# Reading a minibinder interface on a Cohnella DUF4183 protein

The target is a DUF4183 domain-containing protein from Cohnella, or possibly one domain of it: MGETGAAGPAGPAGPPGPAGPLPAGIAVLPSSALYLAFMQEDTSGGPVTIDAGEFTVNGAPAAGFEGLGPNAYSMLYLNGVPQEQDLYALTSTAVTIDLDGSTLLAGTPVMVQIVSFSVEITA

The starting design is a 77-residue minibinder: STPTKELDAEIMVKMLMAMAAAERKAGRRLTQEEKLKLLAKPLEEIFDKIGLTDPDLQRQLGEAIVNVFVPLMRAQQ

Predicted complex (target, then binder):
Amino acid sequence: MGETGAAGPAGPAGPPGPAGPLPAGIAVLPSSALYLAFMQEDTSGGPVTIDAGEFTVNGAPAAGFEGLGPNAYSMLYLNGVPQEQDLYALTSTAVTIDLDGSTLLAGTPVMVQIVSFSVEITA
Amino acid sequence: STPTKELDAEIMVKMLMAMAAAERKAGRRLTQEEKLKLLAKPLEEIFDKIGLTDPDLQRQLGEAIVNVFVPLMRAQQ
């Protein structure tokens, strides 16, 4: 669970000003979500698909993996170990993992992290 | 403007990790100037990707990015 980055410099939100150029205000807003599931059985071999609904986020069942997109960062962790991006595929409804001969034991934690950063620019 | 609403999070995360690694190696927190110098190249890539060319806005964004990393790095301790 990532903390939001509220510790920036003093806010640029000066009052709307006269006709001359206003100072620009820039705020960076991080967003992070950590989805957690546990393997329900020993699983080996080829691709395994785990529905997003098997995960929890913020202590509640996930409706889907939210916040995916071309500028988002996602990472799959198996037993706390980050996986190479080409070994899994992530959609809003499921994660598909190429185990490539490995075995995941029942009870292994599976985590999906999704991180994004937005910028607000105020004229 | 709308085109500057999202930053490439892969670059952002790599910058955060680079800062964390640099502070671990140094055994201390880096100064703001040291952080901006360390991250100069990935920051340029961020500016290019969002089309930000105004040097004052670039400086403000670079500082905002570095400052957002401070609490994120403290949460990793």

The site centers on a target strand running from Phe117 to Ala123. The binder's N-terminal strand pairs with it, making backbone hydrogen bonds from Lys5 and Leu7 to target Val119 and Phe117. The binder's first helix sits against target Asn71, Ala72, Tyr73 and Phe117, while its third helix covers a hydrophobic stretch formed by target Ile26, Val28 and Pro30.

All structures here are models, and every effect on binding is computed from them rather than measured. Each design is built on the best one so far, the incumbent, and compared with it.

## Ala64→Phe + Pro71→Tyr

Is Ala64→Phe + Pro71→Tyr likely to gain or lose affinity? It is predicted to lose a great deal. In the third helix, Phe64 presses against target Val28, which alanine only grazed, while binder position 71 makes no lasting contact either way. The binder shifts, separating its Val68 from target Val28 and Pro30, and its Leu61 from target Val119. The larger ring at 64 may prop the helix away.

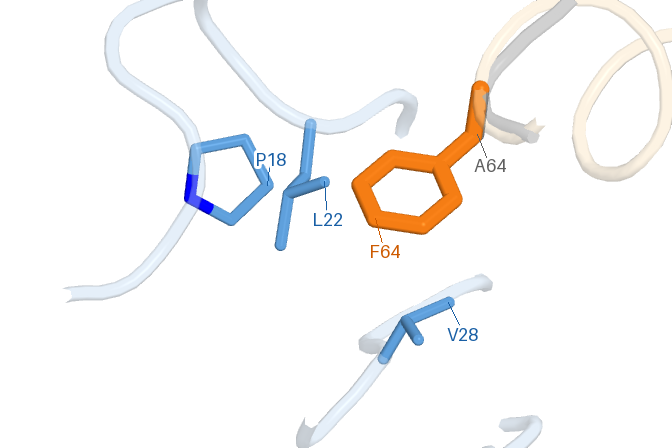
Ala64→Phe near target Pro18, Leu22 and Val28 (blue), with the old side chain gray, the new one orange and the old binder laid onto the new pose. The close-ups each come from a single predicted structure, whose polar contacts are dashed; the description keeps to bonds found in a majority of the models.

## Pro3→Glu + Ala9→Gly + Glu10→Gln

Does Pro3→Glu + Ala9→Gly + Glu10→Gln make a stronger binder, a weaker one, or no change? A stronger one is predicted, and all three substitutions carry forward. The pose adjusts and the strand pairing lengthens: binder Glu3 and Ser1 form backbone hydrogen bonds with target Ile121 and Ala123, and binder Thr2 bonds to target Thr122. Proline lacks a backbone NH, so replacing it plausibly helps.

In the first helix, Gly9 keeps its bond to target Asn71 but gives up alanine's packing, and Gln10 settles against target Tyr73. No single substitution can take the credit.

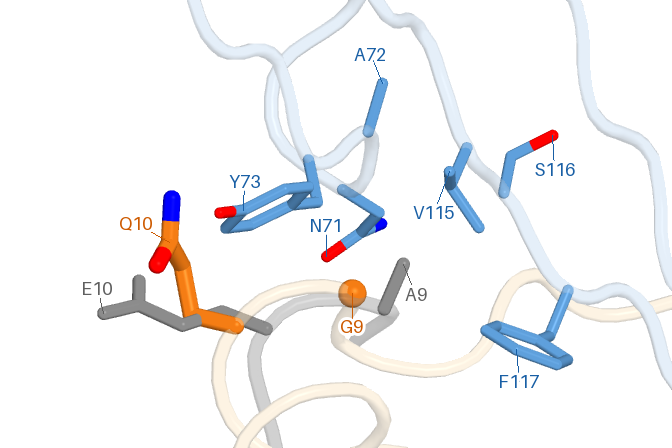
Ala9→Gly and Glu10→Gln beside target Asn71, Ala72, Tyr73 and Phe117.

## Met12→Gln

Is binding preserved with Met12→Gln? No, predicted binding falls sharply. Met12 in the first helix lies against target Phe117, and with glutamine there the binder cannot be placed reliably. The two side chains are similar in size, which suggests that the trouble is a polar amide against a hydrophobic ring.

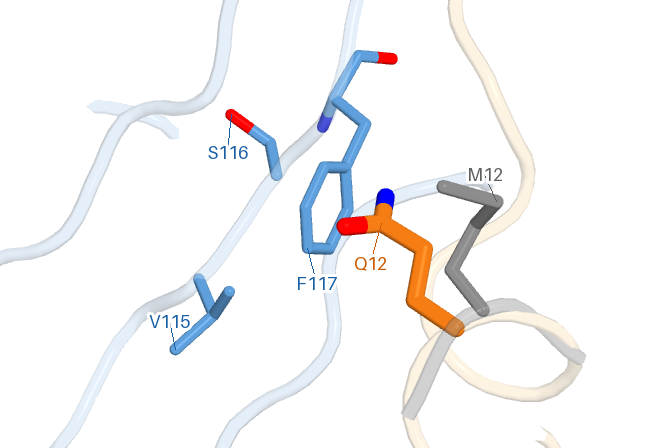
Met12→Gln on the earlier design's pose, near target Val115, Ser116 and Phe117.

## Glu6→Tyr + Met12→Ile

Does Glu6→Tyr + Met12→Ile retain, exceed or fall short of the incumbent's binding? It falls far short in the prediction. Binder Tyr6 keeps target Asn71 and adds Ser118, while binder Ile12 keeps target Phe117 and adds Tyr73. Among the losses, though, is the backbone bond from binder Gly9 to target Asn71. Branched isoleucine may fit less well than flexible methionine, but the tyrosine could also be responsible.

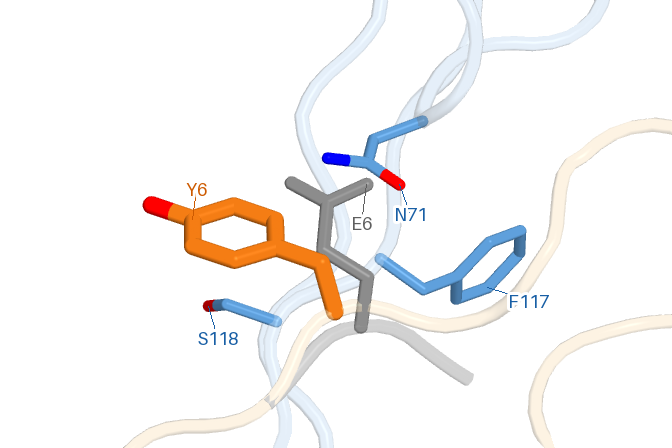
Glu6→Tyr beside target Asn71, Phe117 and Ser118.

## Glu3→Ala

Which way does affinity move with Glu3→Ala? Steeply downward, as modeled. Alanine keeps this strand position's backbone bond to target Ile121, and binder Leu7 even gains a contact with target Ser118. The contacts do not explain the loss.

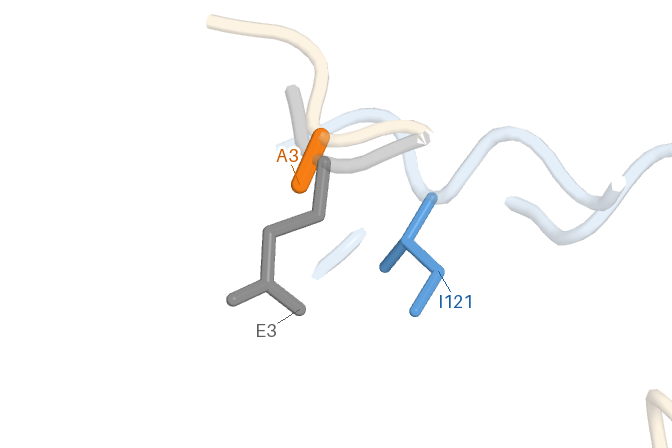
Glu3→Ala opposite target Ile121.

## Gln60→Ile + Leu61→Ala + Ile65→Leu

Is Gln60→Ile + Leu61→Ala + Ile65→Leu a gain, a loss or neutral for binding? A large predicted loss. In the third helix, Gln60 and Leu61 both cover target Ile26, and Leu61 also reaches target Val119. Their replacements only skim Ile26. Binder Leu65 moves onto target Val28, but the pose shifts and the bond from binder Thr2 to target Thr122 breaks. Uncovering hydrophobic surface is a plausible cause.

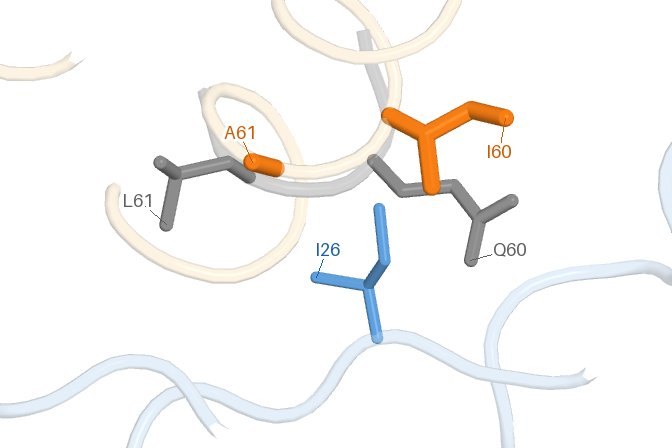
Gln60→Ile and Leu61→Ala at target Ile26, with the old binder laid onto the new pose.

## Ser1→Glu + Thr4→Glu + Asn67→Asp

Should Ser1→Glu + Thr4→Glu + Asn67→Asp gain or lose affinity? It is expected to lose. Binder Glu1 keeps the backbone bond to target Ala123, and position 67 stays clear of the interface. On the binder strand, Glu4 gains a hydrogen bond to target Ser118 but sits close to target Glu120. Repulsion between these negative charges may outweigh the new bond.

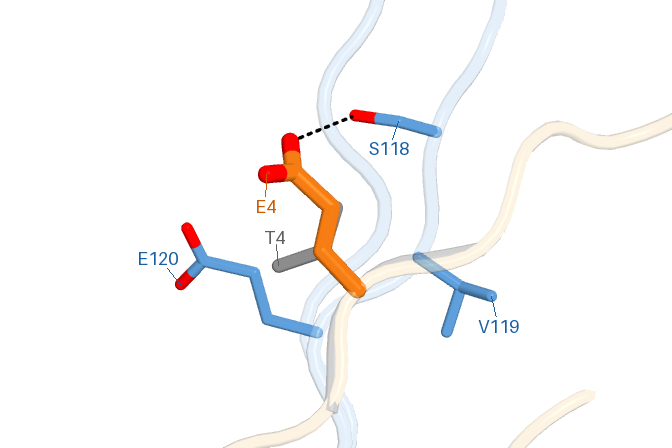
Thr4→Glu near target Ser118, Val119 and Glu120, with the old binder laid onto the new pose.

## Leu7→His + Gln10→Glu + Leu72→Ile

Where does Leu7→His + Gln10→Glu + Leu72→Ile belong: stronger, weaker or unchanged? Much weaker by prediction, with no dependable bound arrangement. In the incumbent, Leu7 and Leu72 both touch target Phe117, and Gln10 rests on target Tyr73. Polar histidine in a hydrophobic cluster is one suspect, though all three substitutions alter residues that meet these rings.

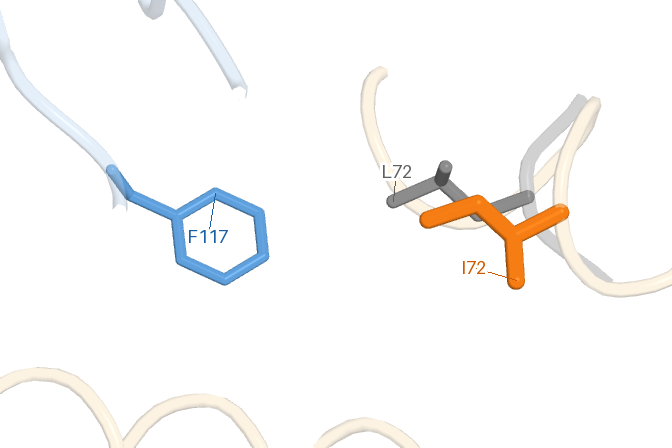
Leu72→Ile near target Phe117, overlaid on the earlier design's pose.

## Leu7→Phe

Does binding survive Leu7→Phe? No, it is predicted to drop heavily, and no convincing complex emerges. Leu7 has two jobs in the binder strand: its backbone bonds to target Phe117, and its side chain nestles against target Phe117 and Val119. Phenylalanine is also hydrophobic, so size and shape appear to matter here.

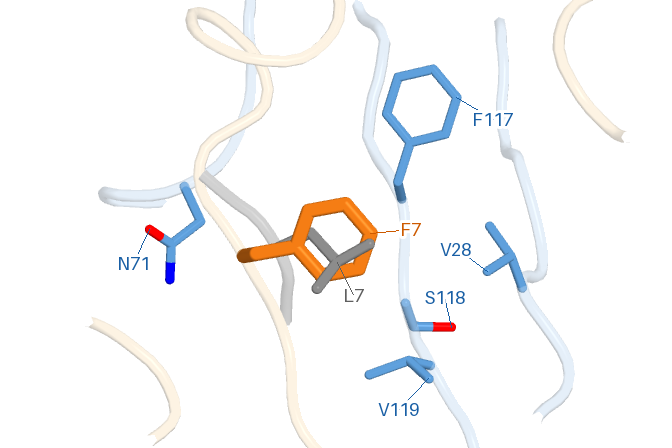
Leu7→Phe on the earlier design's pose, among target Val28, Phe117 and Val119.

## Asn67→Asp

Does Asn67→Asp alone match, beat or trail the incumbent? It roughly matches it in predicted binding and is not kept. Neither residue at this third-helix position holds a contact with the target. The loss with Ser1→Glu + Thr4→Glu + Asn67→Asp therefore probably comes from one or both strand substitutions.

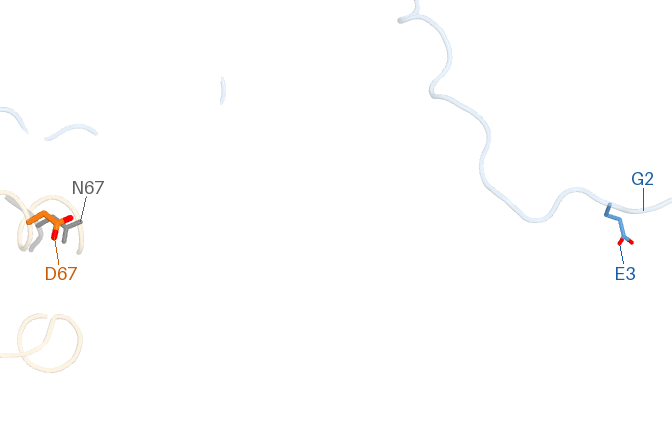
Asn67→Asp shown with the target's Gly2 and Glu3.

## Val13→Tyr

In which direction does Val13→Tyr move affinity? Upward in the prediction, making this the new incumbent. From the first helix, valine reaches only target Tyr73, whereas tyrosine spans target Tyr73, Met75 and Gln85. The broad ring likely covers surface that valine is too short to use. Elsewhere, binder Gly9 switches its backbone bond from target Asn71 to Pro70, and binder Gln60 bonds to the backbone of target Ile26.

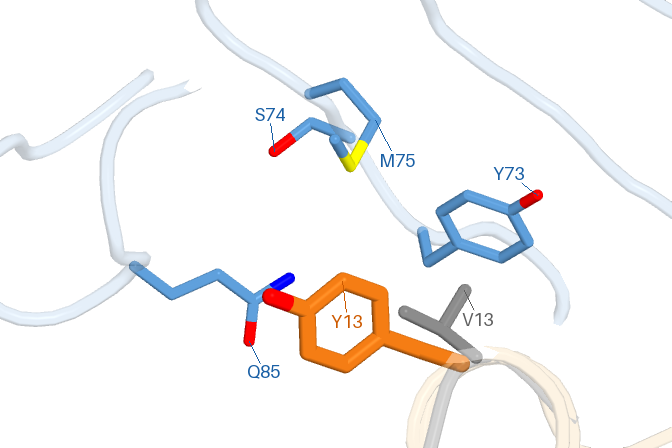
Val13→Tyr near target Tyr73, Met75 and Gln85, with the old binder laid onto the new pose.

## Leu57→Gln

Does Leu57→Gln count as a gain, a loss or neutral? Neutral for computed binding, so leucine stays. In the third helix, Gln57 lets go of target Ala24 and Gly25 but still touches Ile26, and binder Gln60 loses its hydrogen bond. New packing from the binder strand onto target Glu120 and Ile121 may compensate.

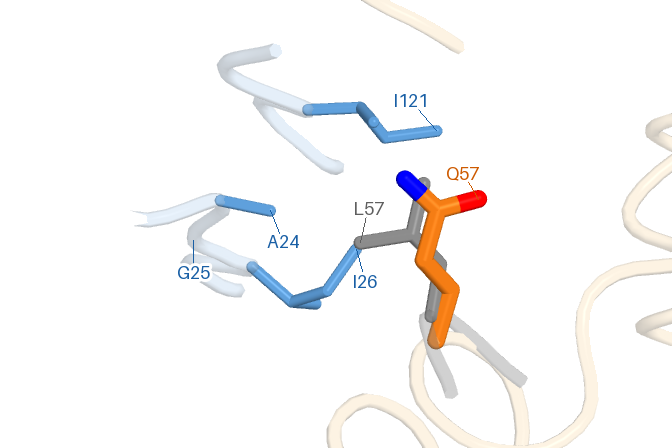
Leu57→Gln beside target Ala24, Gly25, Ile26 and Ile121.

## Gly9→Thr + Ala64→Trp

Is Gly9→Thr + Ala64→Trp likely to raise or lower affinity? It is predicted to lower it greatly. Binder Thr9 bonds to the backbones of target Asn71 and Phe117 and packs widely around them, while binder Trp64 extends from target Val28 to Phe117. Meanwhile binder Tyr13 loses target Met75 and Gln85, and binder Leu61 loses target Val119. The added bulk seems to buy local contacts at the expense of established ones.

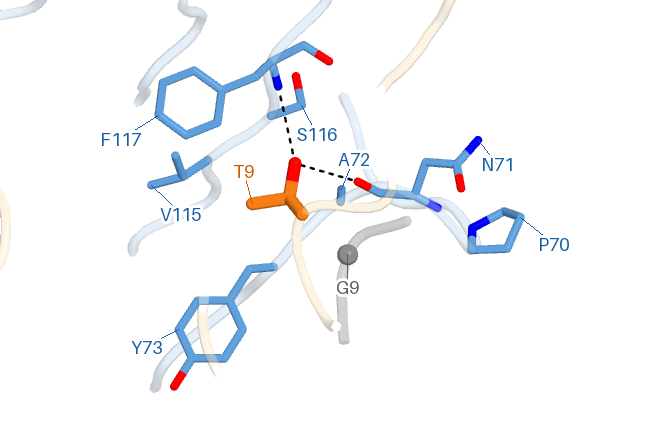
Gly9→Thr among target Pro70, Asn71, Tyr73 and Phe117.

## Glu3→Asp + Leu7→Tyr + Gly9→Ser

Is the Glu3→Asp + Leu7→Tyr + Gly9→Ser design stronger, weaker or no different? Far weaker is the prediction, and its placement on the target is uncertain. The three original residues make backbone bonds to target Ile121, Phe117 and Pro70, respectively. Given the result for Leu7→Phe, another ring at position 7 could be enough to explain this, although the other substitutions may contribute.

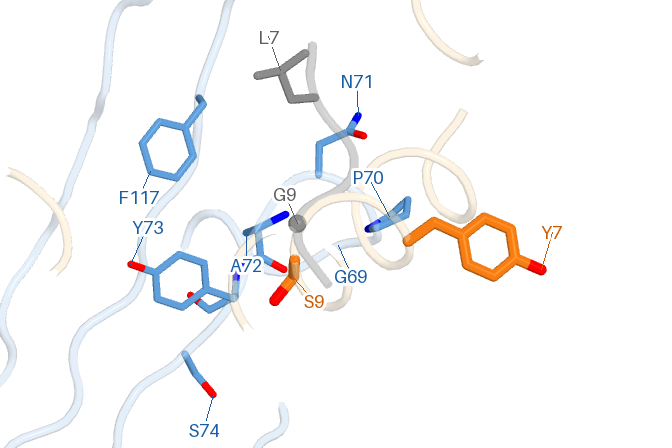
Gly9→Ser and Leu7→Tyr on the earlier design's pose, near target Pro70, Asn71, Tyr73 and Phe117.

## Glu6→Ser + Phe69→Leu

Is binding preserved with Glu6→Ser + Phe69→Leu? Preserved and improved, as modeled, and both substitutions join the incumbent. On the binder strand, Ser6 touches target Asn71 just as glutamate did. In the third helix, Leu69 rests against target Phe117, which the larger phenylalanine only brushed. Leucine may fit that ring better, but its effect is not separated from the serine's.

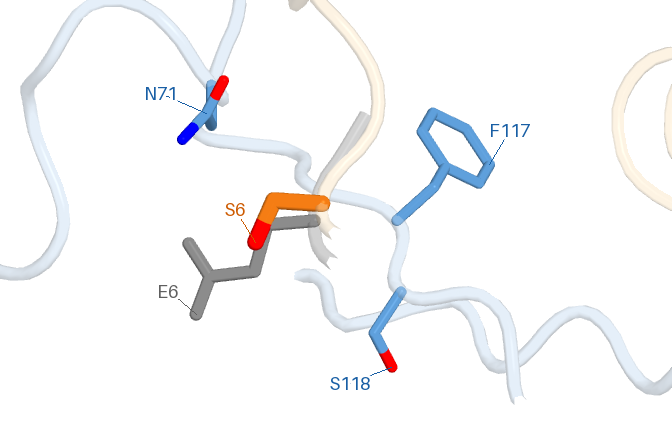
Glu6→Ser next to target Asn71, Phe117 and Ser118.

## Thr4→Val + Leu7→Phe

Does Thr4→Val + Leu7→Phe retain, exceed or fall short of the incumbent's affinity? It is computed to fall far short. Binder Val4 makes closer contact with target Glu120. Binder Phe7 still lies against target Phe117 and Val119, but its backbone bond to Phe117 is gone. This agrees with the earlier Leu7→Phe result and suggests that fitting the ring disturbs the strand pairing.

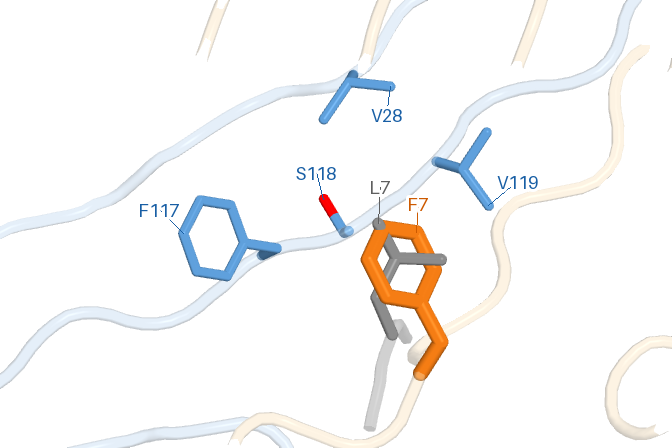
Leu7→Phe with target Val28, Phe117, Ser118 and Val119.

## Tyr13→Gln

Where does affinity go with Tyr13→Gln? A long way down, according to the prediction. Binder Gln13 still touches target Tyr73 and forms hydrogen bonds to target Gln85 and the Ser74 backbone, but the ring's packing against Met75 and Gln85 disappears. Hydrogen bonds at a surface compete with water, so they probably repay little of what is lost.

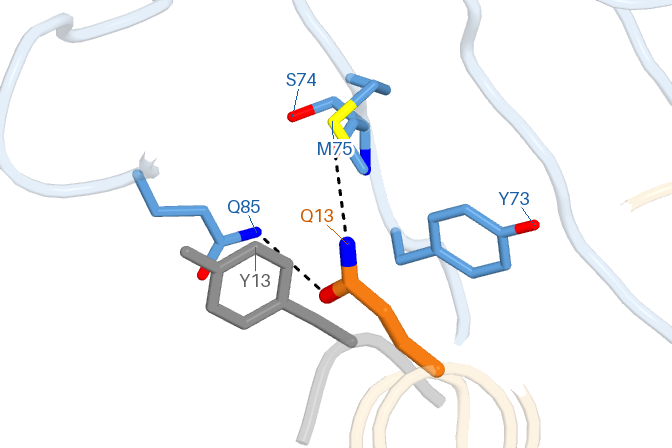
Tyr13→Gln facing target Tyr73, Ser74, Met75 and Gln85.

## Leu69→Tyr

Is Leu69→Tyr a gain, a loss or neutral? A predicted loss of binding. Binder Leu69 sits firmly on target Phe117, while tyrosine makes only glancing contact with target Phe117 and Tyr73. Phenylalanine also made little contact just before leucine replaced it, so this third-helix position appears to suit a smaller aliphatic side chain.

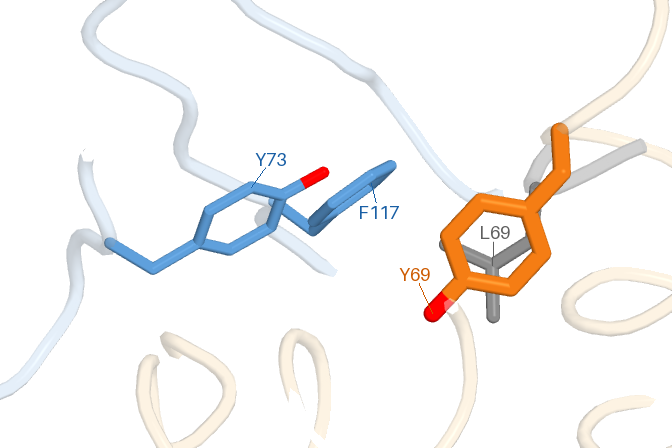
Leu69→Tyr near target Tyr73 and Phe117.

## Lys5→Met + Gly9→Trp

Is Lys5→Met + Gly9→Trp likely to gain or lose affinity? It is predicted to lose heavily. Binder Met5 keeps the backbone bond to target Val119. Binder Trp9 moves its backbone bond from target Pro70 to Asn71 and spreads over Asn71, Ala72 and Tyr73, while binder Tyr13 loses all its packing partners. As with threonine, a larger residue at position 9 may lift Tyr13 off its patch.

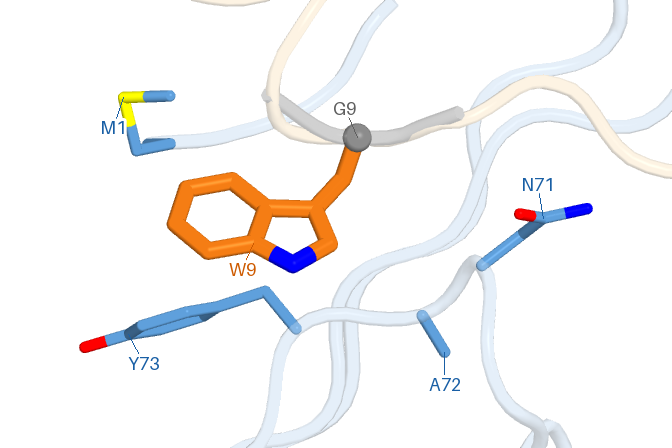
Gly9→Trp near target Asn71, Ala72 and Tyr73, with the old binder laid onto the new pose.

## The final design

The best design carries Pro3→Glu + Glu6→Ser + Ala9→Gly + Glu10→Gln + Val13→Tyr + Phe69→Leu. It is predicted to bind far better than the starting design, and its interface is modeled with confidence.

Its sequence is: STETKSLDGQIMYKMLMAMAAAERKAGRRLTQEEKLKLLAKPLEEIFDKIGLTDPDLQRQLGEAIVNVLVPLMRAQQ

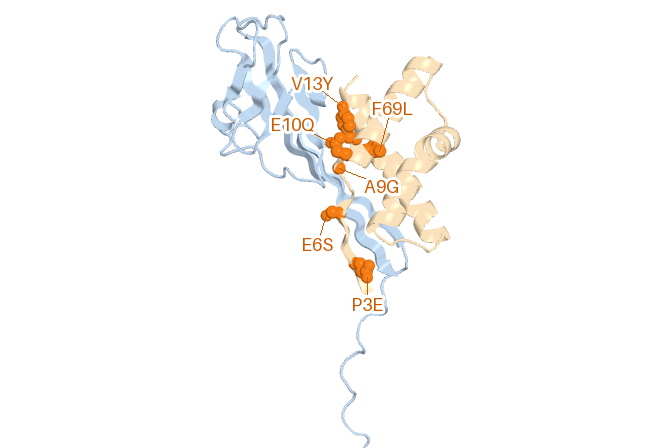
The final complex, with the target pale blue, the binder pale orange and the side chains that differ from the start as orange spheres.

## What this target wants from a binder

The predictions favor a binder strand that pairs with the target from Phe117 to Ala123, through backbone bonds at binder positions 1, 3, 5 and 7. Position 7 does best with leucine. Position 3 prefers glutamate to alanine, for reasons the contacts leave open.

Around target Phe117, they favor nonaromatic hydrophobic side chains, supplied by binder Leu7, Met12, Val68, Leu69 and Leu72. An aromatic ring pays off at binder position 13, where tyrosine covers target Tyr73, Met75 and Gln85, apparently helped by a small glycine at binder position 9. The best design also keeps target Ile26 and Val28 covered with binder Gln60, Leu61 and Ala64, while binder positions 57 and 67 tolerate the polar replacements tried.

The predictions argue against a ring at binder position 7, tyrosine at 69, and glutamine at 12 or 13. Less directly, since these come from combined substitutions, they disfavor bulk at 9 or 64, a shortened side chain at 61, and a negative charge at 4 beside target Glu120. Across the site, a new contact seldom improves predicted binding if it costs strand pairing or the packing of Tyr13.